Client: A proline in one of the target's loops meets all three CDRs of my starting nanobody. The target is a bacterial rubredoxin-like protein.

Target sequence: MTLYPVVLMGISLIQYGEDIMATTGEKPGKGAYYCEKCGQRVDLDDHTDTLPPCPKCAHTKYKKG

Starting nanobody: QVQLVESGGGLVRPGGSLRLSCAASGSISIFSSMGWYRQAPGKQRELVARIYRYGYTNYADSVKGRFTISRDNAKNAVYLQMNSLKPEDTAVYYCNARDLDYPYEEYWGQGTQVTVSS

Consultant: That is target Pro55, counting sequentially along each chain rather than by an antibody scheme. The site also takes in neighbouring loop residues and a strand from Gln40 to Leu44. Every structure and effect here comes from comparing computed models, not from measurement. Each step mutates the working design, meaning the best nanobody so far.

Client: What happens to binding with L100H, in CDR3?

Consultant: It likely drops sharply. Binder Leu100 rests against target Gln40 and Pro55, and its backbone hydrogen-bonds to Gln40. With histidine, no reliable binding pose emerges, so a polar ring may suit this spot poorly.

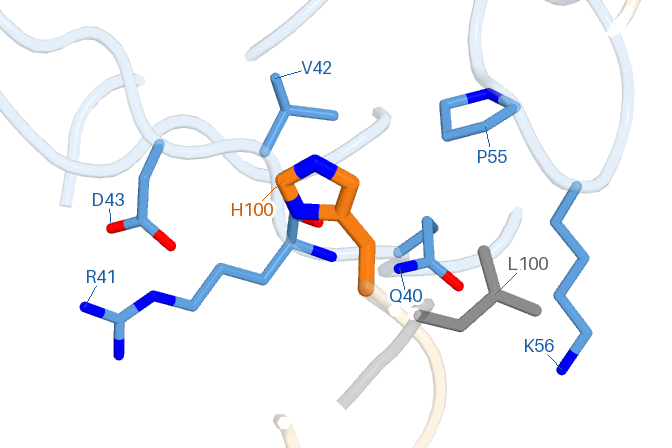
L100H near target Gln40 and Pro55, with the old side chain gray, the new one orange and target residues blue. Dashes in these pictures mark polar contacts in a single prediction; a bond that most other predictions lack is treated as absent in the text.

Client: Does Y56R, in CDR2, leave binding better or worse?

Consultant: Far worse, by prediction. Binder Tyr56 hydrogen-bonds to target Thr50 and lies along Leu51, Pro52 and Pro53. The arginine variant has no dependable placement, perhaps because a flexible, charged chain cannot replace a ring against prolines.

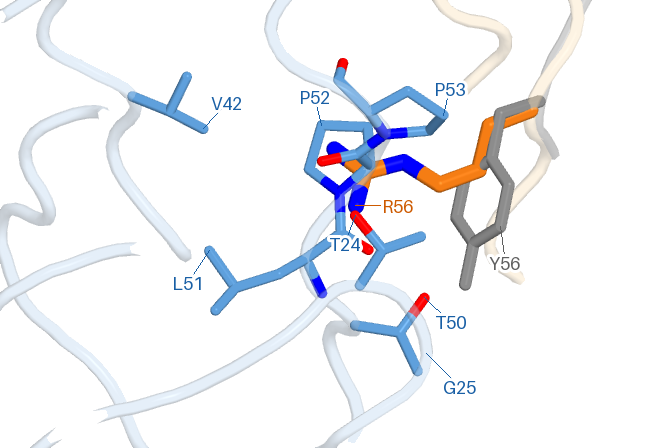
Y56R, laid onto the earlier design's pose, near target Thr50 to Pro53.

Client: What is the expected effect of Y54F?

Consultant: Positive. Binder Tyr54 touches target Pro55 and Ala58 and hydrogen-bonds to the Lys56 backbone. Phenylalanine gives up that bond but packs against all three, while binder Asp101 gains a salt bridge to Lys56. The hydroxyl seems dispensable, and Phe54 enters the working design.

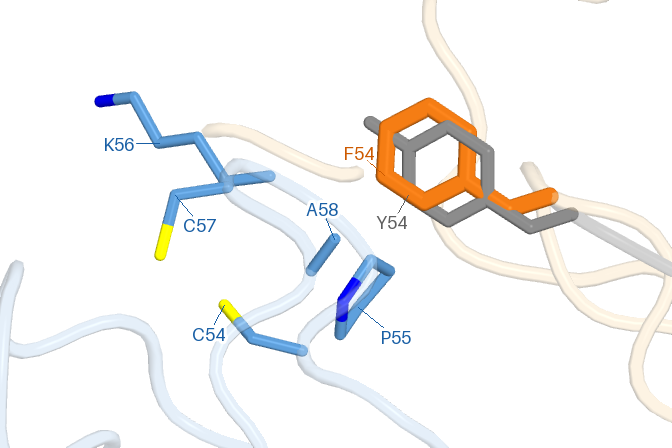
Y54F beside target Pro55, Lys56 and Ala58.

Client: How does binding respond to S33E, in CDR1?

Consultant: It likely stays put. Neither serine nor glutamate holds a steady contact with the target. Changes elsewhere may cancel out: binder Arg50 gains a salt bridge to target Asp49, for instance, while binder Tyr56 loses its hydrogen bond to target Thr50. Ser33 stays.

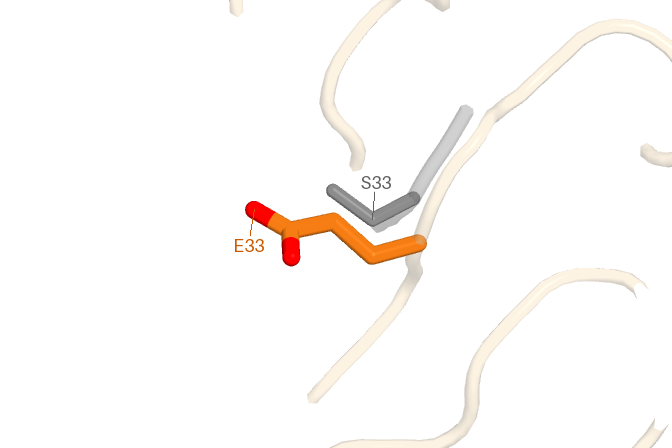
S33E, with no target residue close enough to draw.

Client: Is Y52E better or worse than the working design?

Consultant: It is predicted to be much worse. Binder Tyr52 sits against target Pro52, and with glutamate the complex cannot be modelled with confidence. Putting a charge against that nonpolar ring is probably costly.

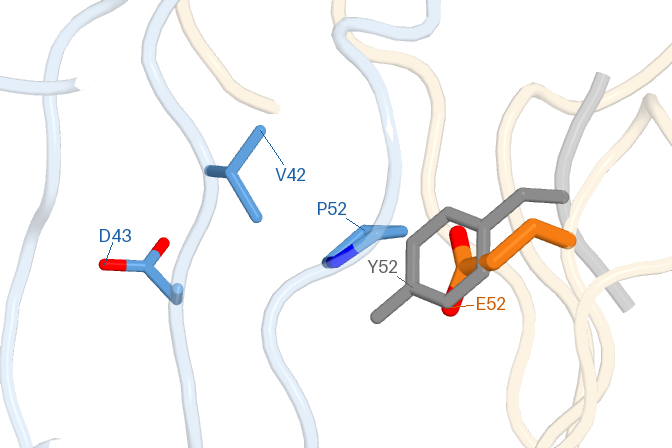
Y52E near target Val42, Asp43 and Pro52.

Client: What is the effect of L100Y?

Consultant: Strongly negative, in the model. Binder Leu100 now packs against target Pro55 and Lys56, still with its backbone bond to Gln40. Tyrosine yields no trustworthy pose, possibly because the space does not fit a large, rigid ring.

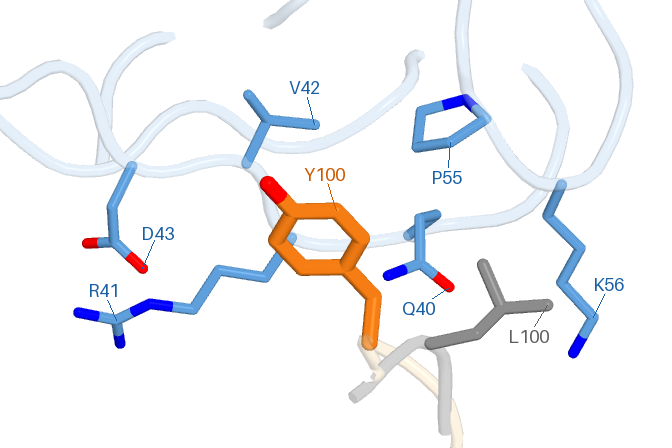
L100Y, laid onto the earlier design's pose, near target Gln40, Pro55 and Lys56.

Client: What happens to binding with Y56H?

Consultant: It likely rises. Like tyrosine, binder His56 covers target Leu51, Pro52 and Pro53 and hydrogen-bonds to Thr50, but it also bonds to that threonine's backbone. Elsewhere, binder Arg50 gains a salt bridge to target Asp45. A compact polar ring seems to serve both the prolines and the threonine, and His56 is carried forward.

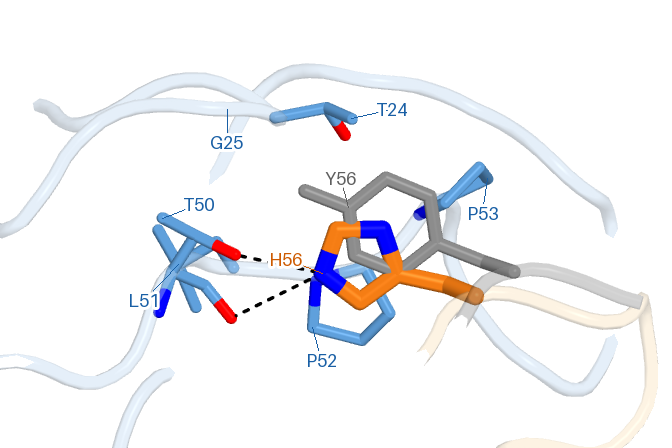
Y56H beside target Thr50, Leu51, Pro52 and Pro53.

Client: Do N58R and R98N together leave binding better or worse?

Consultant: Far worse, the prediction says. Binder Asn58 hydrogen-bonds to target Thr50, while binder Arg98 forms a salt bridge with target Asp45 and bonds to the Asp43 backbone. The double mutant has no reliable pose, and either mutation could be responsible.

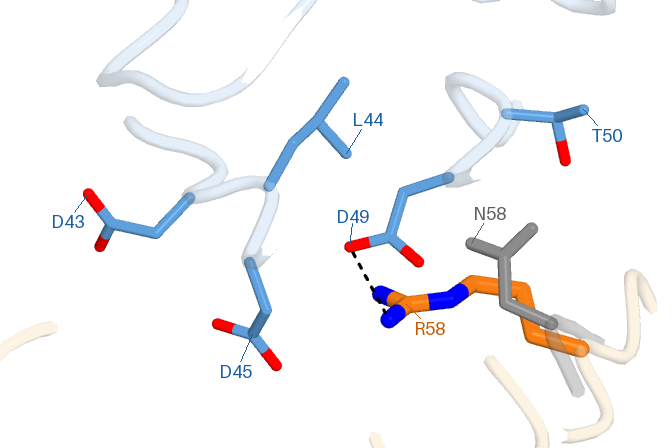
N58R near target Asp45, Asp49 and Thr50.

Client: What is the effect of L100H on the current working design?

Consultant: Negative, as modelled. This time there is a pose to read. Binder His100 keeps the backbone bond to target Gln40 but leaves Pro55 and Lys56 for the strand from Gln40 to Val42. Binder Arg53 also loses its bond to the Pro55 backbone. Leucine seems better at holding that target loop.

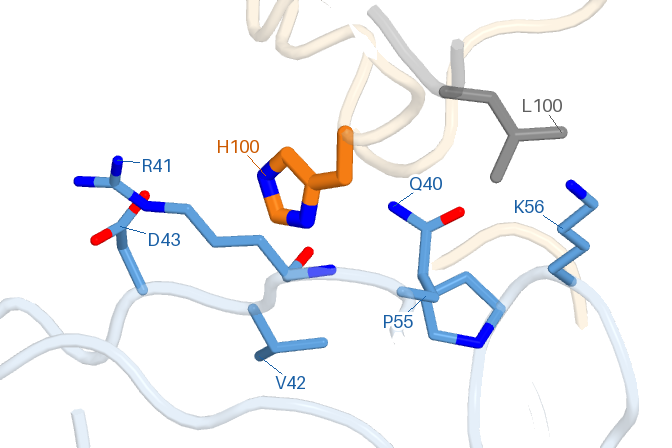
L100H among target Gln40, Arg41, Val42, Pro55 and Lys56.

Client: Where does binding go with Y52W?

Consultant: Likely up. Binder Trp52 touches target Val42 and Pro52, just as tyrosine does at this stage, so the contacts alone do not explain the gain. The broader ring may cover that nonpolar patch more fully. Trp52 joins the working design.

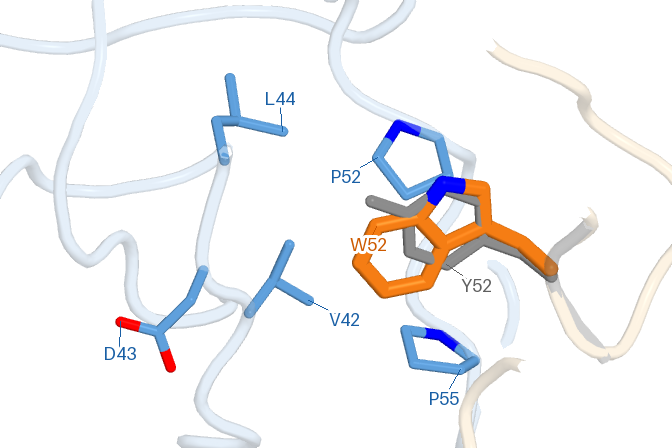
Y52W beside target Val42 and Pro52.

Client: Does S32F come out better or worse?

Consultant: Much worse, by prediction. Binder Ser32 touches target Pro55, and phenylalanine adds Gln40. However, the binder's CDR3 loses hold of the target strand: Arg98 drops its bond to Asp43, and Pro103 and Tyr104 lose contacts with Arg41. The extra bulk may push CDR3 aside.

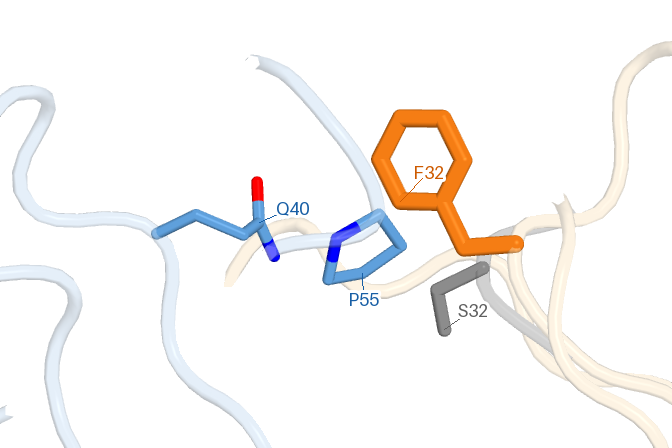
S32F beside target Gln40 and Pro55.

Client: And the effect of L100D?

Consultant: Negative, and the computed loss is large. Binder Asp100 keeps the backbone bond to target Gln40 but trades Pro55 and Lys56 for Arg41, ending up near the like charge of target Asp43. Other CDR3 contacts with the strand disappear. Repulsion and lost nonpolar packing probably both contribute.

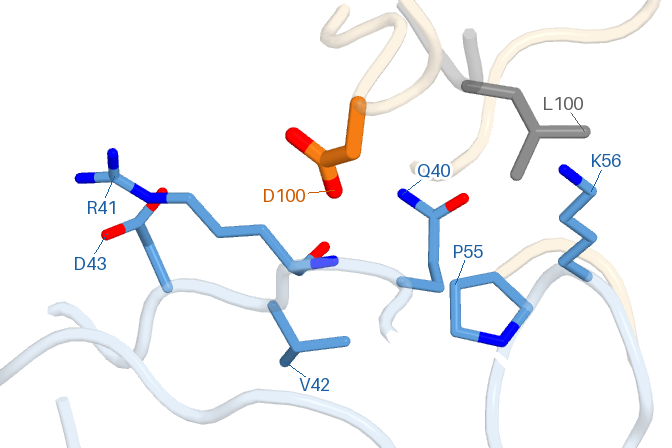
L100D near target Arg41, Asp43 and Pro55.

Client: What happens when W52T is combined with L100Y?

Consultant: Binding likely falls steeply, and no dependable pose remains. The pair replaces the binder's ring on target Val42 and Pro52 and its leucine on Pro55 and Lys56. L100Y alone is already damaging in an earlier step, so this says little about threonine.

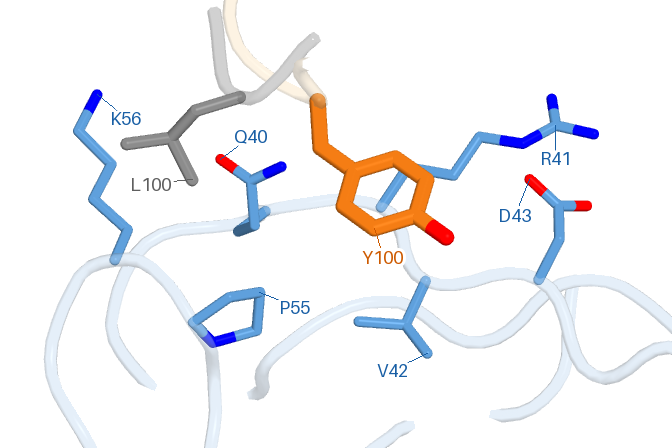
L100Y, laid onto the earlier design's pose, near target Gln40, Pro55 and Lys56.

Client: Is N58S better or worse?

Consultant: Far worse, in the model. Binder Asn58 touches target Asp49 and bonds to both the side chain and backbone of Thr50. Serine bonds to Asp49 and keeps only the backbone link to Thr50, while binder His56 loses its bonds to that threonine. Asparagine's longer amide appears to support the whole network.

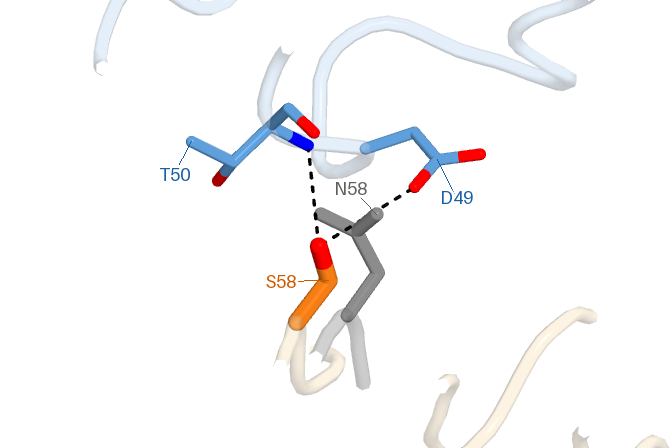
N58S beside target Asp49 and Thr50.

Client: What is the joint effect of R53S and F54L?

Consultant: The prediction is negative. Binder Ser53 keeps arginine's hydrogen bond to the target Pro55 backbone but no longer packs against that proline. Binder Leu54 touches only target Ala58, whereas phenylalanine also reaches Cys54 and Pro55. Thinner coverage of the loop may be the cause, though the mutations cannot be judged separately.

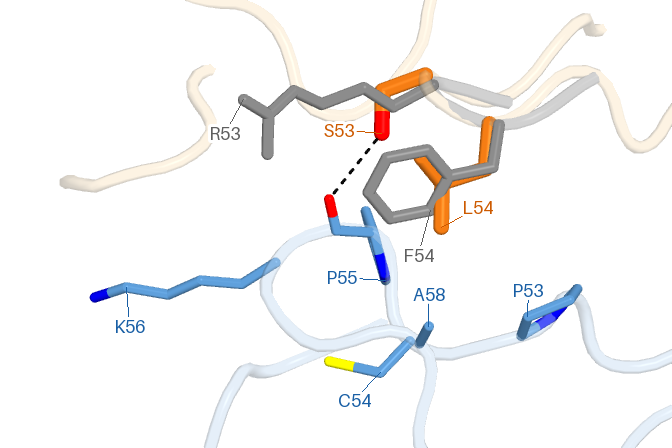
F54L and R53S near target Cys54, Pro55 and Ala58.

Client: What does R98L do to binding?

Consultant: It likely weakens it greatly. Leucine makes no lasting target contact, so binder Arg98's salt bridge to target Asp45 and its bond to the Asp43 backbone both vanish. This acidic stretch seems to need a long, positively charged partner.

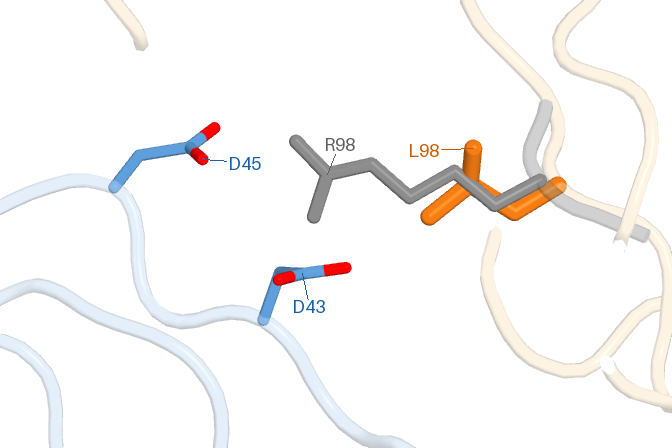
R98L near target Asp43 and Asp45.

Client: Does R53M leave things better or worse?

Consultant: Worse, by prediction. Binder Met53 still lies against target Pro55 but lacks arginine's hydrogen bond to its backbone, and binder Arg98 and Tyr104 lose bonds to the target strand. Arginine probably suits this spot because it offers both a nonpolar stem and a hydrogen-bonding tip.

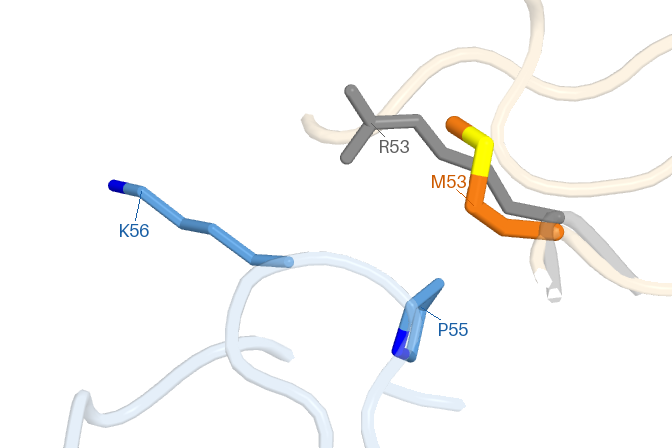
R53M beside target Pro55 and Lys56.

Client: What is the effect of Y104S?

Consultant: Neutral, as modelled. Binder Tyr104 rests against target Arg41 and hydrogen-bonds to it, while serine has no steady contact. That interaction apparently contributes little. The working design keeps tyrosine.

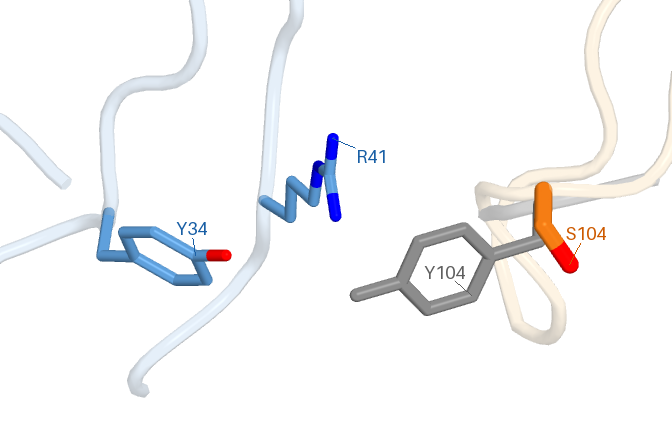
Y104S near target Tyr34 and Arg41.

Client: What happens to binding with F54L and Y104L together?

Consultant: It likely goes up. Binder Leu54 keeps target Ala58 but gives up Cys54 and Pro55. Binder Leu104 packs against target Arg41 without tyrosine's hydrogen bond, and binder Tyr37 gains packing against target Asp45. These contacts do not readily explain the gain, and neither mutation can take the credit alone. Both are kept.

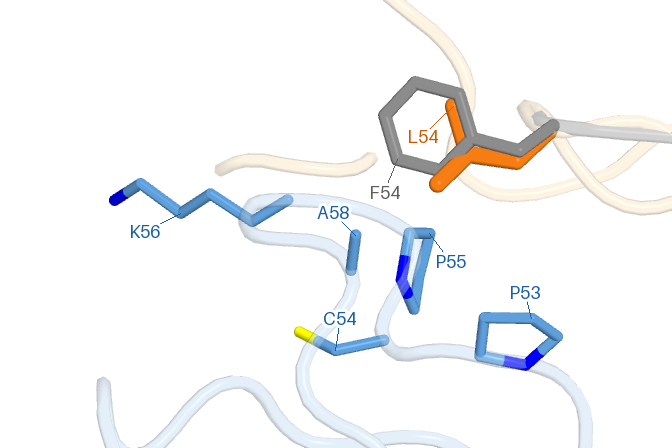
F54L near target Cys54, Pro55 and Ala58.

Client: Which design comes out best overall?

Consultant: That one, which carries Y52W, Y54L, Y56H and Y104L relative to the start. It is predicted to bind far better than the starting nanobody, with a confidently modelled interface.

Final nanobody: QVQLVESGGGLVRPGGSLRLSCAASGSISIFSSMGWYRQAPGKQRELVARIWRLGHTNYADSVKGRFTISRDNAKNAVYLQMNSLKPEDTAVYYCNARDLDYPLEEYWGQGTQVTVSS

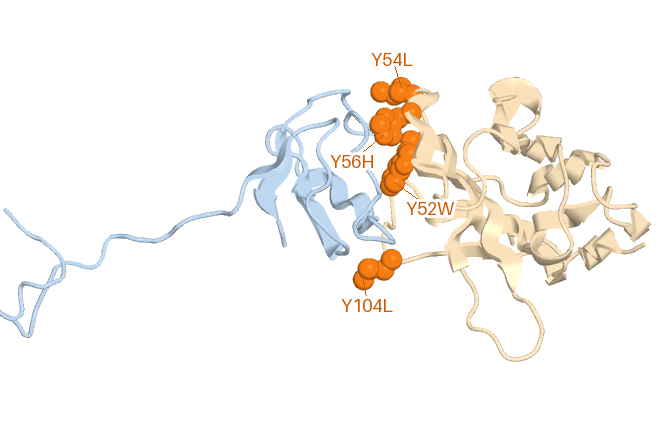
The whole final complex, with the target pale blue, the binder pale orange and side chains that differ from the start as orange spheres.

Client: So what does this target want from a binder?

Consultant: The predictions favor nonpolar cover for its prolines, with well-placed polar groups alongside. Target Val42 and Pro52 suit a large aromatic at binder position 52, with tryptophan ahead of tyrosine. Target Thr50 to Pro53 suits a hydrogen-bonding ring, His56, supported by Asn58. Around target Pro55, the models favor binder Leu100, Arg53 and a small Ser32. Target Asp45 calls for positive charge, supplied by binder Arg98 and accompanied by Arg50.

Binder positions 54 and 104 look more tolerant. Phenylalanine beats tyrosine at 54, and leucines at both positions do well as a pair.

The predictions argue against glutamate at binder position 52, arginine at 56, a bulky ring at 32, and histidine, tyrosine or aspartate at 100. They also disfavor shortening Asn58 to serine, or trading Arg53 or Arg98 for a nonpolar side chain that cannot make their hydrogen bonds.